Substitutions in a minibinder directed at a HicB-like antitoxin

The target was a protein from Bacillota containing a HicB-like antitoxin domain. Its binding site comprised an exposed β-strand and an adjoining helical surface with both hydrophobic and acidic side chains.

Target sequence: MKIVYPIIISKTSDQTVPYFVSIPDIEGMTQGKDIDDAIQMARDYIGLNIIDKQDNNLDVPNSNYTLPSAENSDVVTLVDVDIDEYRRKNDFKTIKKTLTIPNYLNKLGKENNINFSELLTTALKKELHV

Starting sequence of the 90-residue binder: GIVPREDLYARYVLIARKIKEVLKENEKIVKKEDLSLAGFIRRHEDGYSVMFLLQVSPKKSKYASYLINDLRAKGLEVEYFPEKRLIVIQ

The two are predicted to dock like this:
Amino acid sequence: MKIVYPIIISKTSDQTVPYFVSIPDIEGMTQGKDIDDAIQMARDYIGLNIIDKQDNNLDVPNSNYTLPSAENSDVVTLVDVDIDEYRRKNDFKTIKKTLTIPNYLNKLGKENNINFSELLTTALKKELHV
Amino acid sequence: GIVPREDLYARYVLIARKIKEVLKENEKIVKKEDLSLAGFIRRHEDGYSVMFLLQVSPKKSKYASYLINDLRAKGLEVEYFPEKRLIVIQ
């Protein structure tokens, strides 16, 4: 399921997170460090809000392709989110995985108090660019 | 609280669920049409936080304390701005 909403990005006086985002169709707000971050934060809010609505059998507002009126200095754009993809990427449930490793690494890892699960997770995130 | 990106969804759902429970428990006193709820995901230098903005209509403003008390009983941080009838939840 792909959904599209307009967003309004306004620059504020906040020097740390100067870009405020409004997402009127779902009464959502967020903020970003720059325009790129603001758009990504908007995608995150849309994903979280729509998943929560679906999981609670609430109505999801239809896609809206109409750009709202905004102040001259505002950035107004359409943002698309693949909700099924967002669900998959945000499934942080921990599972058990049985693996084999060379015994000398197992012994050295134990001797050095290595968290094998944490190390594997970090390596997977790097390899998968997540 | 400020959480890393991977905890953001769980934090959002936790707060949203607790708010829905409180609103359901008080639905005979304050109906959905008397409320406006907006979500706000905040960006920080070192992570993210989730905030909800719950505004109560002028006609039902006297019942805001019921919502505030129940939200706090669920373990949520709640700040009330009476001039705007705004309950800030995080």

All structures and effects on binding reported here were computed, not measured. In the starting model, the binder's first strand paired with the target strand around Met29, while its first helix lay along the target helix bearing Asp44, Leu48 and Asp52. Each candidate was made from, and compared with, the best design so far, termed the reference.

The Y12Q variant, modelled in complex with the target, was seemingly a far weaker binder than the starting design. Tyr12, in the binder's first helix, had rested against target Tyr45, Leu48, Asn49 and Asp52 and hydrogen-bonded to Asn49. With glutamine, no reliable arrangement of the complex emerged. Glutamine can also form hydrogen bonds, so the broad aromatic surface was probably the important loss.

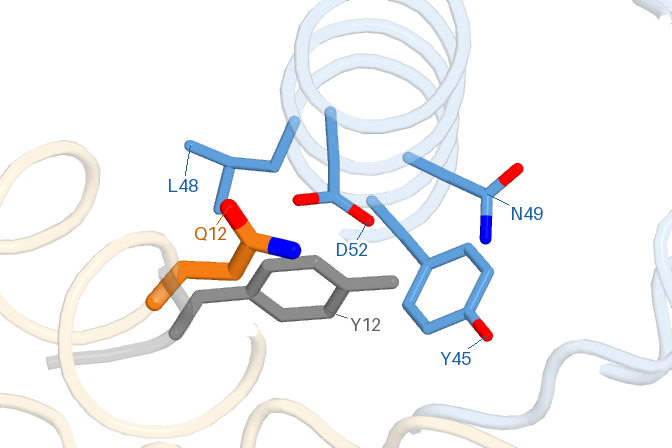
Y12Q beside target Tyr45, Leu48, Asn49 and Asp52, with the old side chain in gray, the new one in orange and target residues in blue. These views use one predicted model apiece and draw its polar contacts as dashes; the description keeps to bonds found in a majority of the models.

The R5N variant was predicted to bind less strongly than the reference. Arg5, early in the same binder helix, had formed a salt bridge with target Asp44 and hydrogen bonds with Tyr86 and Asn90. Asparagine made no consistent contact, and the binder adopted a different pose. The short, neutral side chain presumably lacked the reach and charge that these partners required.

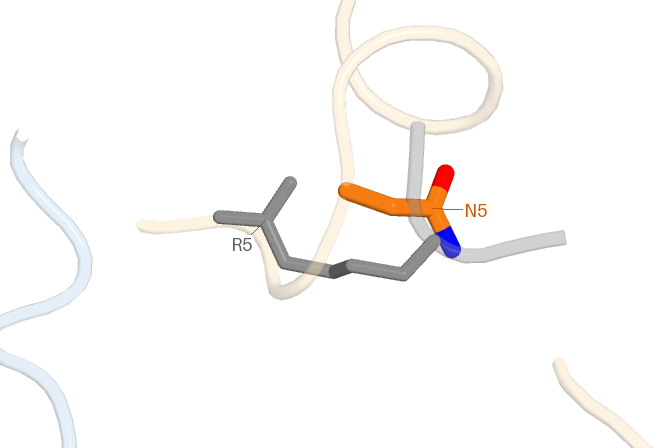
R5N, with the previous binder superimposed on the new pose.

F40I merited attention because it greatly impaired predicted binding. Phe40, on the binder's first strand, had covered target Phe20, Met29, Thr30 and Gln31, whereas isoleucine reached only Met29. Although isoleucine is hydrophobic and generally suits strands, its compact, branched shape appeared unable to span this surface.

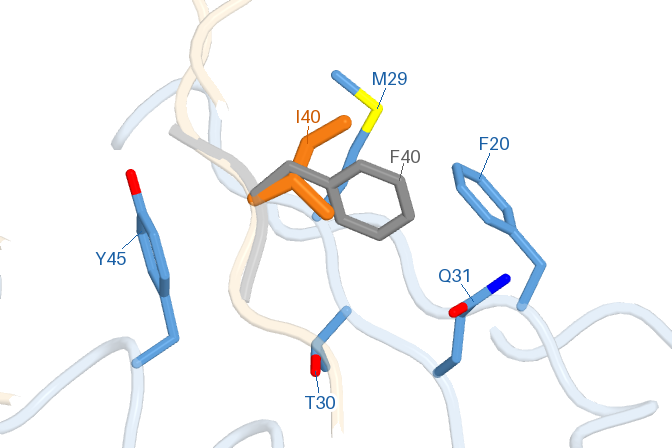
F40I with target Phe20, Met29, Thr30, Gln31 and Tyr45.

With R42S, the modelled hold of the binder on the target tightened. Arg42, further along the first strand, had only grazed target Gln31, but serine lay against it and formed a hydrogen bond. Binder Tyr12 also gained a hydrogen bond to target Tyr45. A small hydroxyl group may have fitted the nearby amide better than a long, charged chain did. This candidate became the reference.

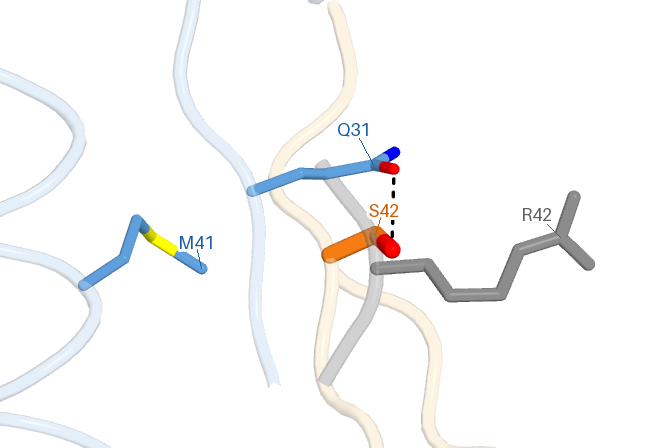
R42S near target Gln31 and Met41.

Modelled with the target, the E6K variant seemed no different as a binder and was not retained. Glu6 of the first helix had leaned on Phe92 in a target loop, and lysine did likewise. Tolerance of the charge reversal suggested that this contact relied on the aliphatic part of the side chain.

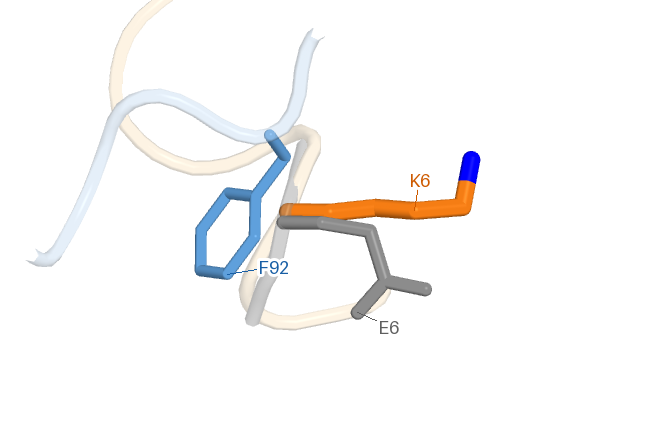
E6K next to target Phe92.

In the prediction, the G39I variant bound far less strongly than the reference. Binder Gly39 had joined the first strand to the target through backbone hydrogen bonds with Glu27 and Met29. Isoleucine lost these, instead contacting target Tyr45 through packing and a backbone hydrogen bond. Binder Tyr12 also disengaged from Tyr45, and binder Ile41 from target Met41. A bulky side chain probably left too little room for the strands to pair closely.

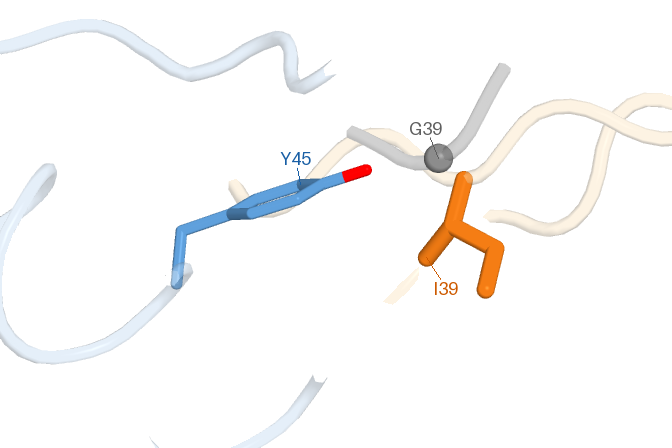
G39I alongside target Tyr45.

Y12E+F40E was of interest because it severely reduced computed binding. The pair removed binder Tyr12, with its hydrogen bonds to target Tyr45 and Asn49, and binder Phe40, with its packing across the target strand. The binder could no longer be placed with confidence. Exchanging aromatic rings for negative charges at an already acidic site was plausibly unfavorable, although the share of each substitution could not be separated.

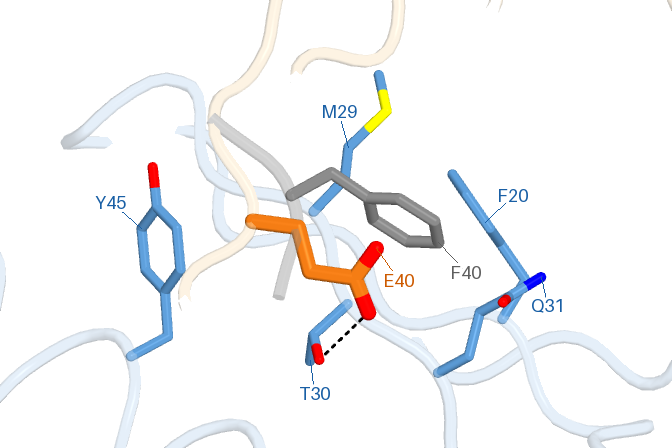
F40E among target Phe20, Met29, Thr30, Gln31 and Tyr45.

With E6K+Y9F, the binder's predicted grip was essentially unchanged, and the reference was kept. Lys6 maintained the contact with target Phe92. Phe9, about a helical turn further along, preserved the packing of Tyr9 against target Leu48, Ile51 and Asp52 but lacked its hydrogen bond to Asp55. Binder Val13 gained contact with Asp52. In this combination at least, the hydroxyl at position 9 appeared dispensable.

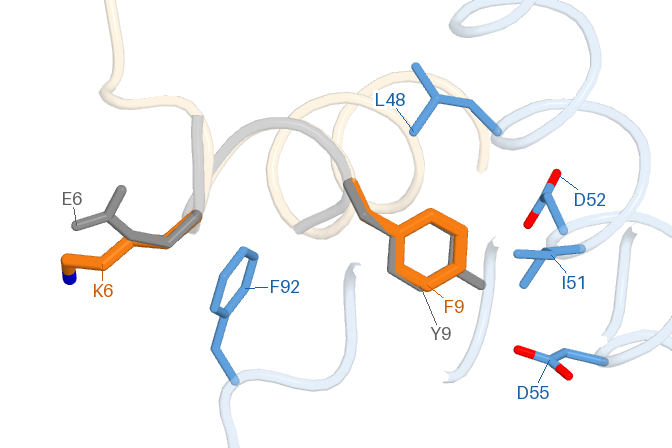
E6K+Y9F with target Leu48, Ile51, Asp52, Asp55 and Phe92.

The E6L variant emerged from modelling as an apparently weaker binder. Where the binder's glutamate had rested on target Phe92, leucine made only marginal contact. A hydrophobic residue might have been expected to suit an aromatic neighbor, but leucine's shape may have kept it from settling against the ring.

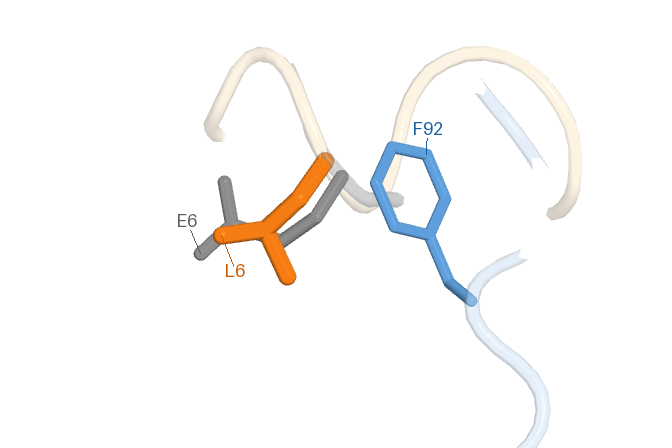
E6L beside target Phe92.

It appeared from the model that the Y48F variant bound less strongly than the reference. Tyr48, on the binder's second strand, had lain against target Met41, and phenylalanine kept that contact. The result pointed to a role for the hydroxyl group, but the contacts did not explain it.

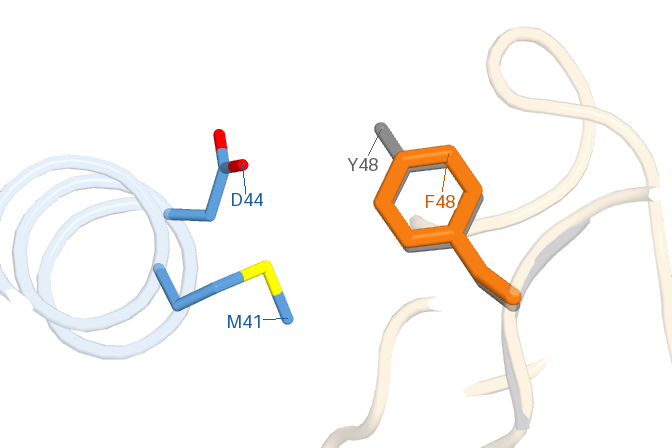
Y48F near target Met41 and Asp44.

E6V+L53F was notable in that it left predicted binding about where it was. On the binder's first helix, Val6 still met target Phe92, and on its second strand, Phe53 met target Met29 as leucine had. The unchanged partners were consistent with a neutral result, although opposing effects could not be excluded. The candidate was not carried forward.

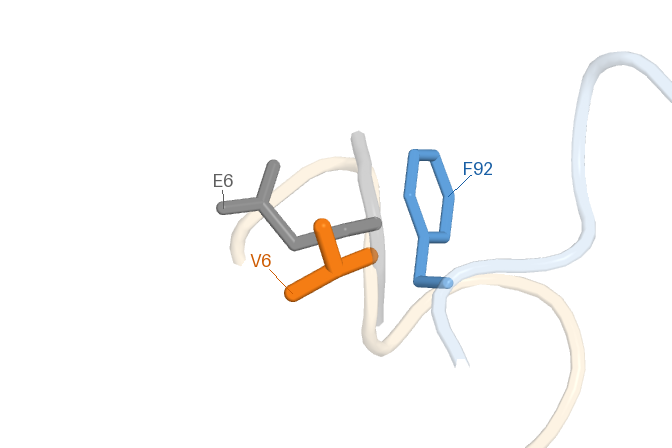
E6V alongside target Phe92.

With E6D+R43A, the computed hold on the target loosened sharply. Arg43, on the binder's first strand, had formed a salt bridge with target Asp37 and lain against Met41, and alanine kept only the latter contact. The shortened Asp6 had no stable contact with target Phe92, and binder Ser42 lost its packing against target Gln31. Loss of the salt bridge was a likely contributor, but neither substitution was tested alone.

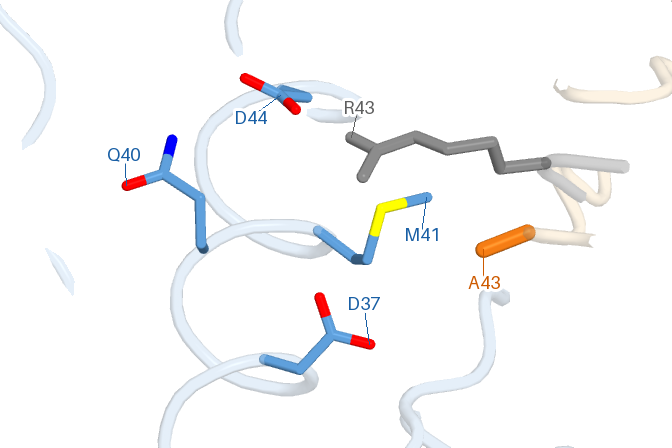
R43A with target Asp37, Gln40, Met41 and Asp44.

The F40M+L53F variant, modelled in the complex, was seemingly a stronger binder. Met40 retained the contacts of the binder's phenylalanine with target Met29, Thr30 and Gln31, though not with Phe20. Binder Phe53 took the place of leucine against Met29, and Ser42 no longer packed against target Gln31. Flexible methionine and a larger neighboring ring may have fitted better around Met29, but the contacts showed no clear gain, and neither substitution could be credited alone. Both entered the new reference.

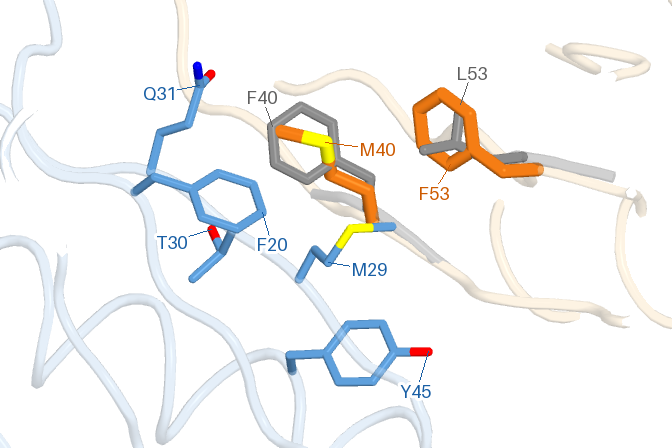
F40M+L53F among target Phe20, Met29, Thr30, Gln31 and Tyr45.

The R5V variant was computed to bind less strongly than this reference. The binder gave up the salt bridge from Arg5 to target Asp44 and the hydrogen bond to Asn90, and valine merely brushed target Phe92. As with asparagine, a short, uncharged side chain seemed a poor replacement for arginine here.

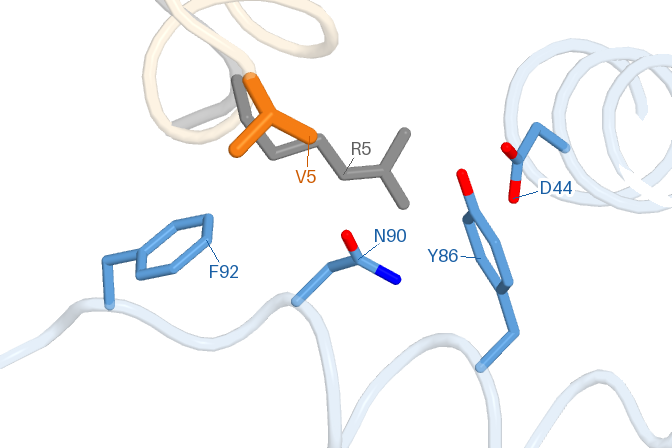
R5V with target Asp44, Tyr86, Asn90 and Phe92.

M40L+S42F merited attention because it markedly weakened modelled binding. Leu40 touched target Met29 but not Thr30 or Gln31, while Phe42 lay against Gln31, which serine had only skimmed in this reference. Binder Tyr12 gained contact with target Leu48. However, binder Ala38 parted from target Glu27, and binder Ile41 lost its backbone hydrogen bond to Met29. Together, the substitutions probably disturbed the strand pairing.

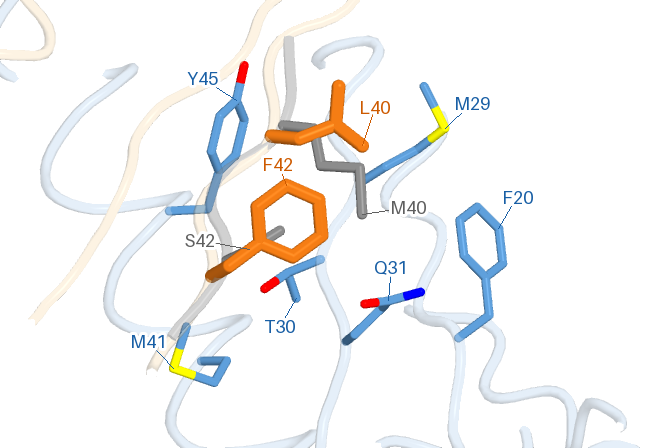
M40L+S42F beside target Phe20, Met29, Thr30, Gln31, Met41 and Tyr45.

With R43Y, the binder's predicted grip slackened greatly. Tyrosine contacted target Val17, Lys33, Asp37 and Met41, and replaced the salt bridge to Asp37 with a hydrogen bond. Binder Tyr12 and Met40 also gained contact with target Leu48 and Phe20, respectively. The wider packing apparently did not make up for the missing charge pair.

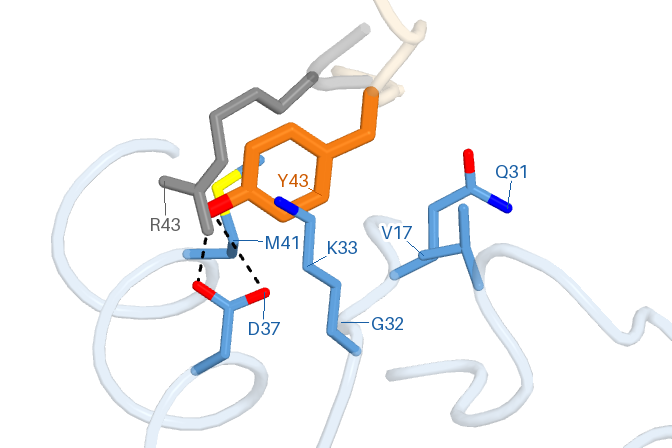
R43Y near target Val17, Gln31, Gly32, Lys33, Asp37 and Met41.

Modelled with the target, the G39M variant appeared to be a much weaker binder. Glycine had supported backbone pairing with target Glu27 and Met29, whereas methionine yielded no dependable pose. Since both a flexible side chain and the earlier branched one fared badly, lack of space at binder position 39 was the simplest interpretation.

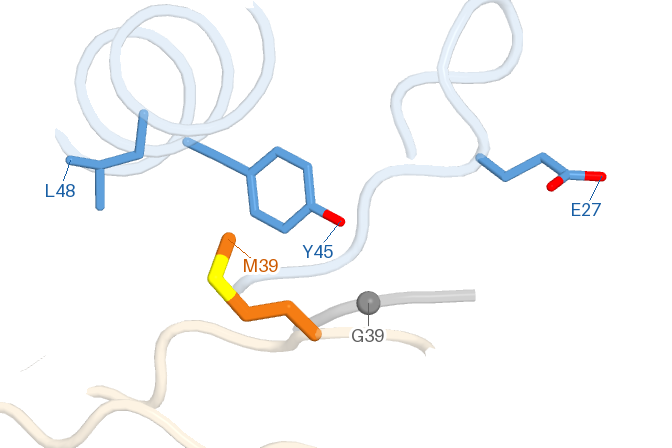
G39M with target Glu27, Tyr45 and Leu48.

The model indicated that the R43F variant bound far less strongly than the reference. Phenylalanine lay against target Val17 and Lys33 rather than Asp37 and Met41. Binder Tyr12 and Met40 again picked up target Leu48 and Phe20, but Tyr12 lost its hydrogen bond to target Tyr45, and binder Ile41 lost contact with target Asp44 and Leu48. This supported the inference that position 43 needed a positive charge facing Asp37.

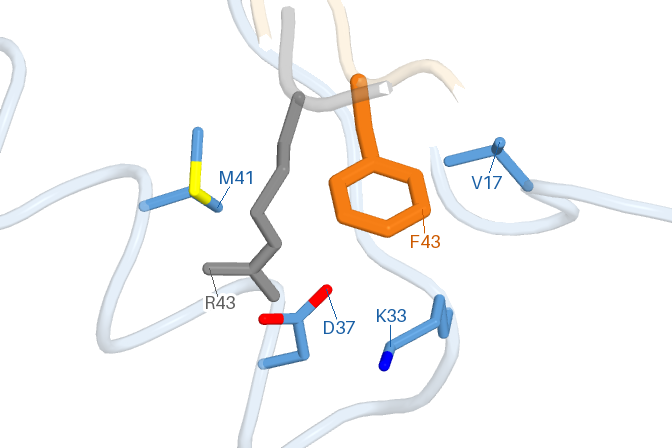
R43F beside target Val17, Lys33, Asp37 and Met41.

K20R was of interest because it improved predicted binding. Lys20, in the binder's first helix, had formed a salt bridge with target Asp52. Arginine preserved it and also reached Leu58 in a target loop, while binder Tyr12 gained contact with target Leu48. The longer side chain probably helped by adding packing without sacrificing the charge pair. This candidate became the reference.

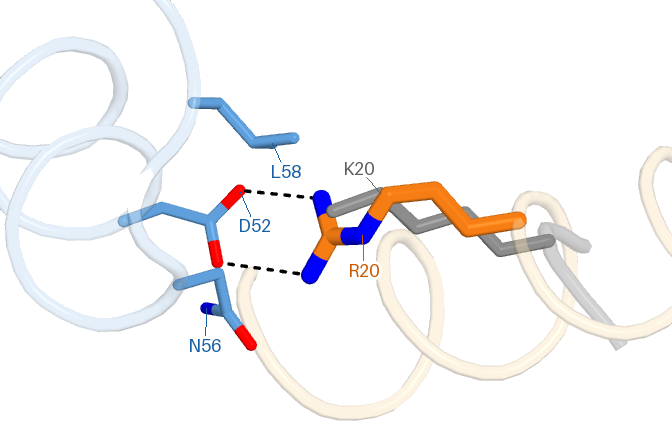
K20R with target Asp52, Asn56 and Leu58.

The best design overall carried K20R+F40M+R42S+L53F. It was predicted to bind far more strongly than the starting design, and its interface was modelled with confidence.

Final sequence: GIVPREDLYARYVLIARKIREVLKENEKIVKKEDLSLAGMISRHEDGYSVMFFLQVSPKKSKYASYLINDLRAKGLEVEYFPEKRLIVIQ

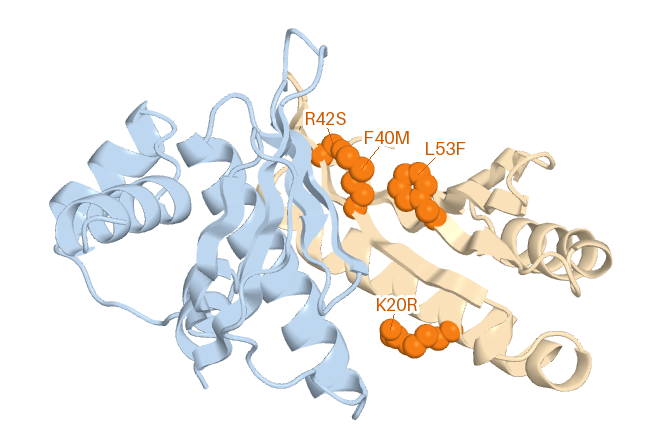
The whole final complex, with the target in pale blue, the binder in pale orange and the side chains that differ from the start as orange spheres.

Taken together, the predictions favored a binder strand paired closely with the target's Glu27 to Gln31 segment. Binder Gly39 and Ile41 supplied the backbone hydrogen bonds, with Ile41 also lying against the target helix. Position 40 needed a hydrophobic side chain able to extend across target Met29, Thr30 and Gln31, and methionine combined with Phe53 did best. Serine was preferred to arginine at position 42, and tyrosine to phenylalanine at position 48.

On the binder helix, the models favored aromatic Tyr12 against target Tyr45, Leu48 and Asn49. Around this core, they favored binder Arg5, Arg20 and Arg43 opposite target Asp44, Asp52 and Asp37, respectively. Binder position 6 tolerated either charge, though not leucine, and position 9 accepted phenylalanine alongside Lys6. The changes to avoid, according to the predictions, were bulk at position 39, branched or acidic residues at position 40, removal of the ring at position 12, and neutral replacements for Arg5 or Arg43, even where these added packing.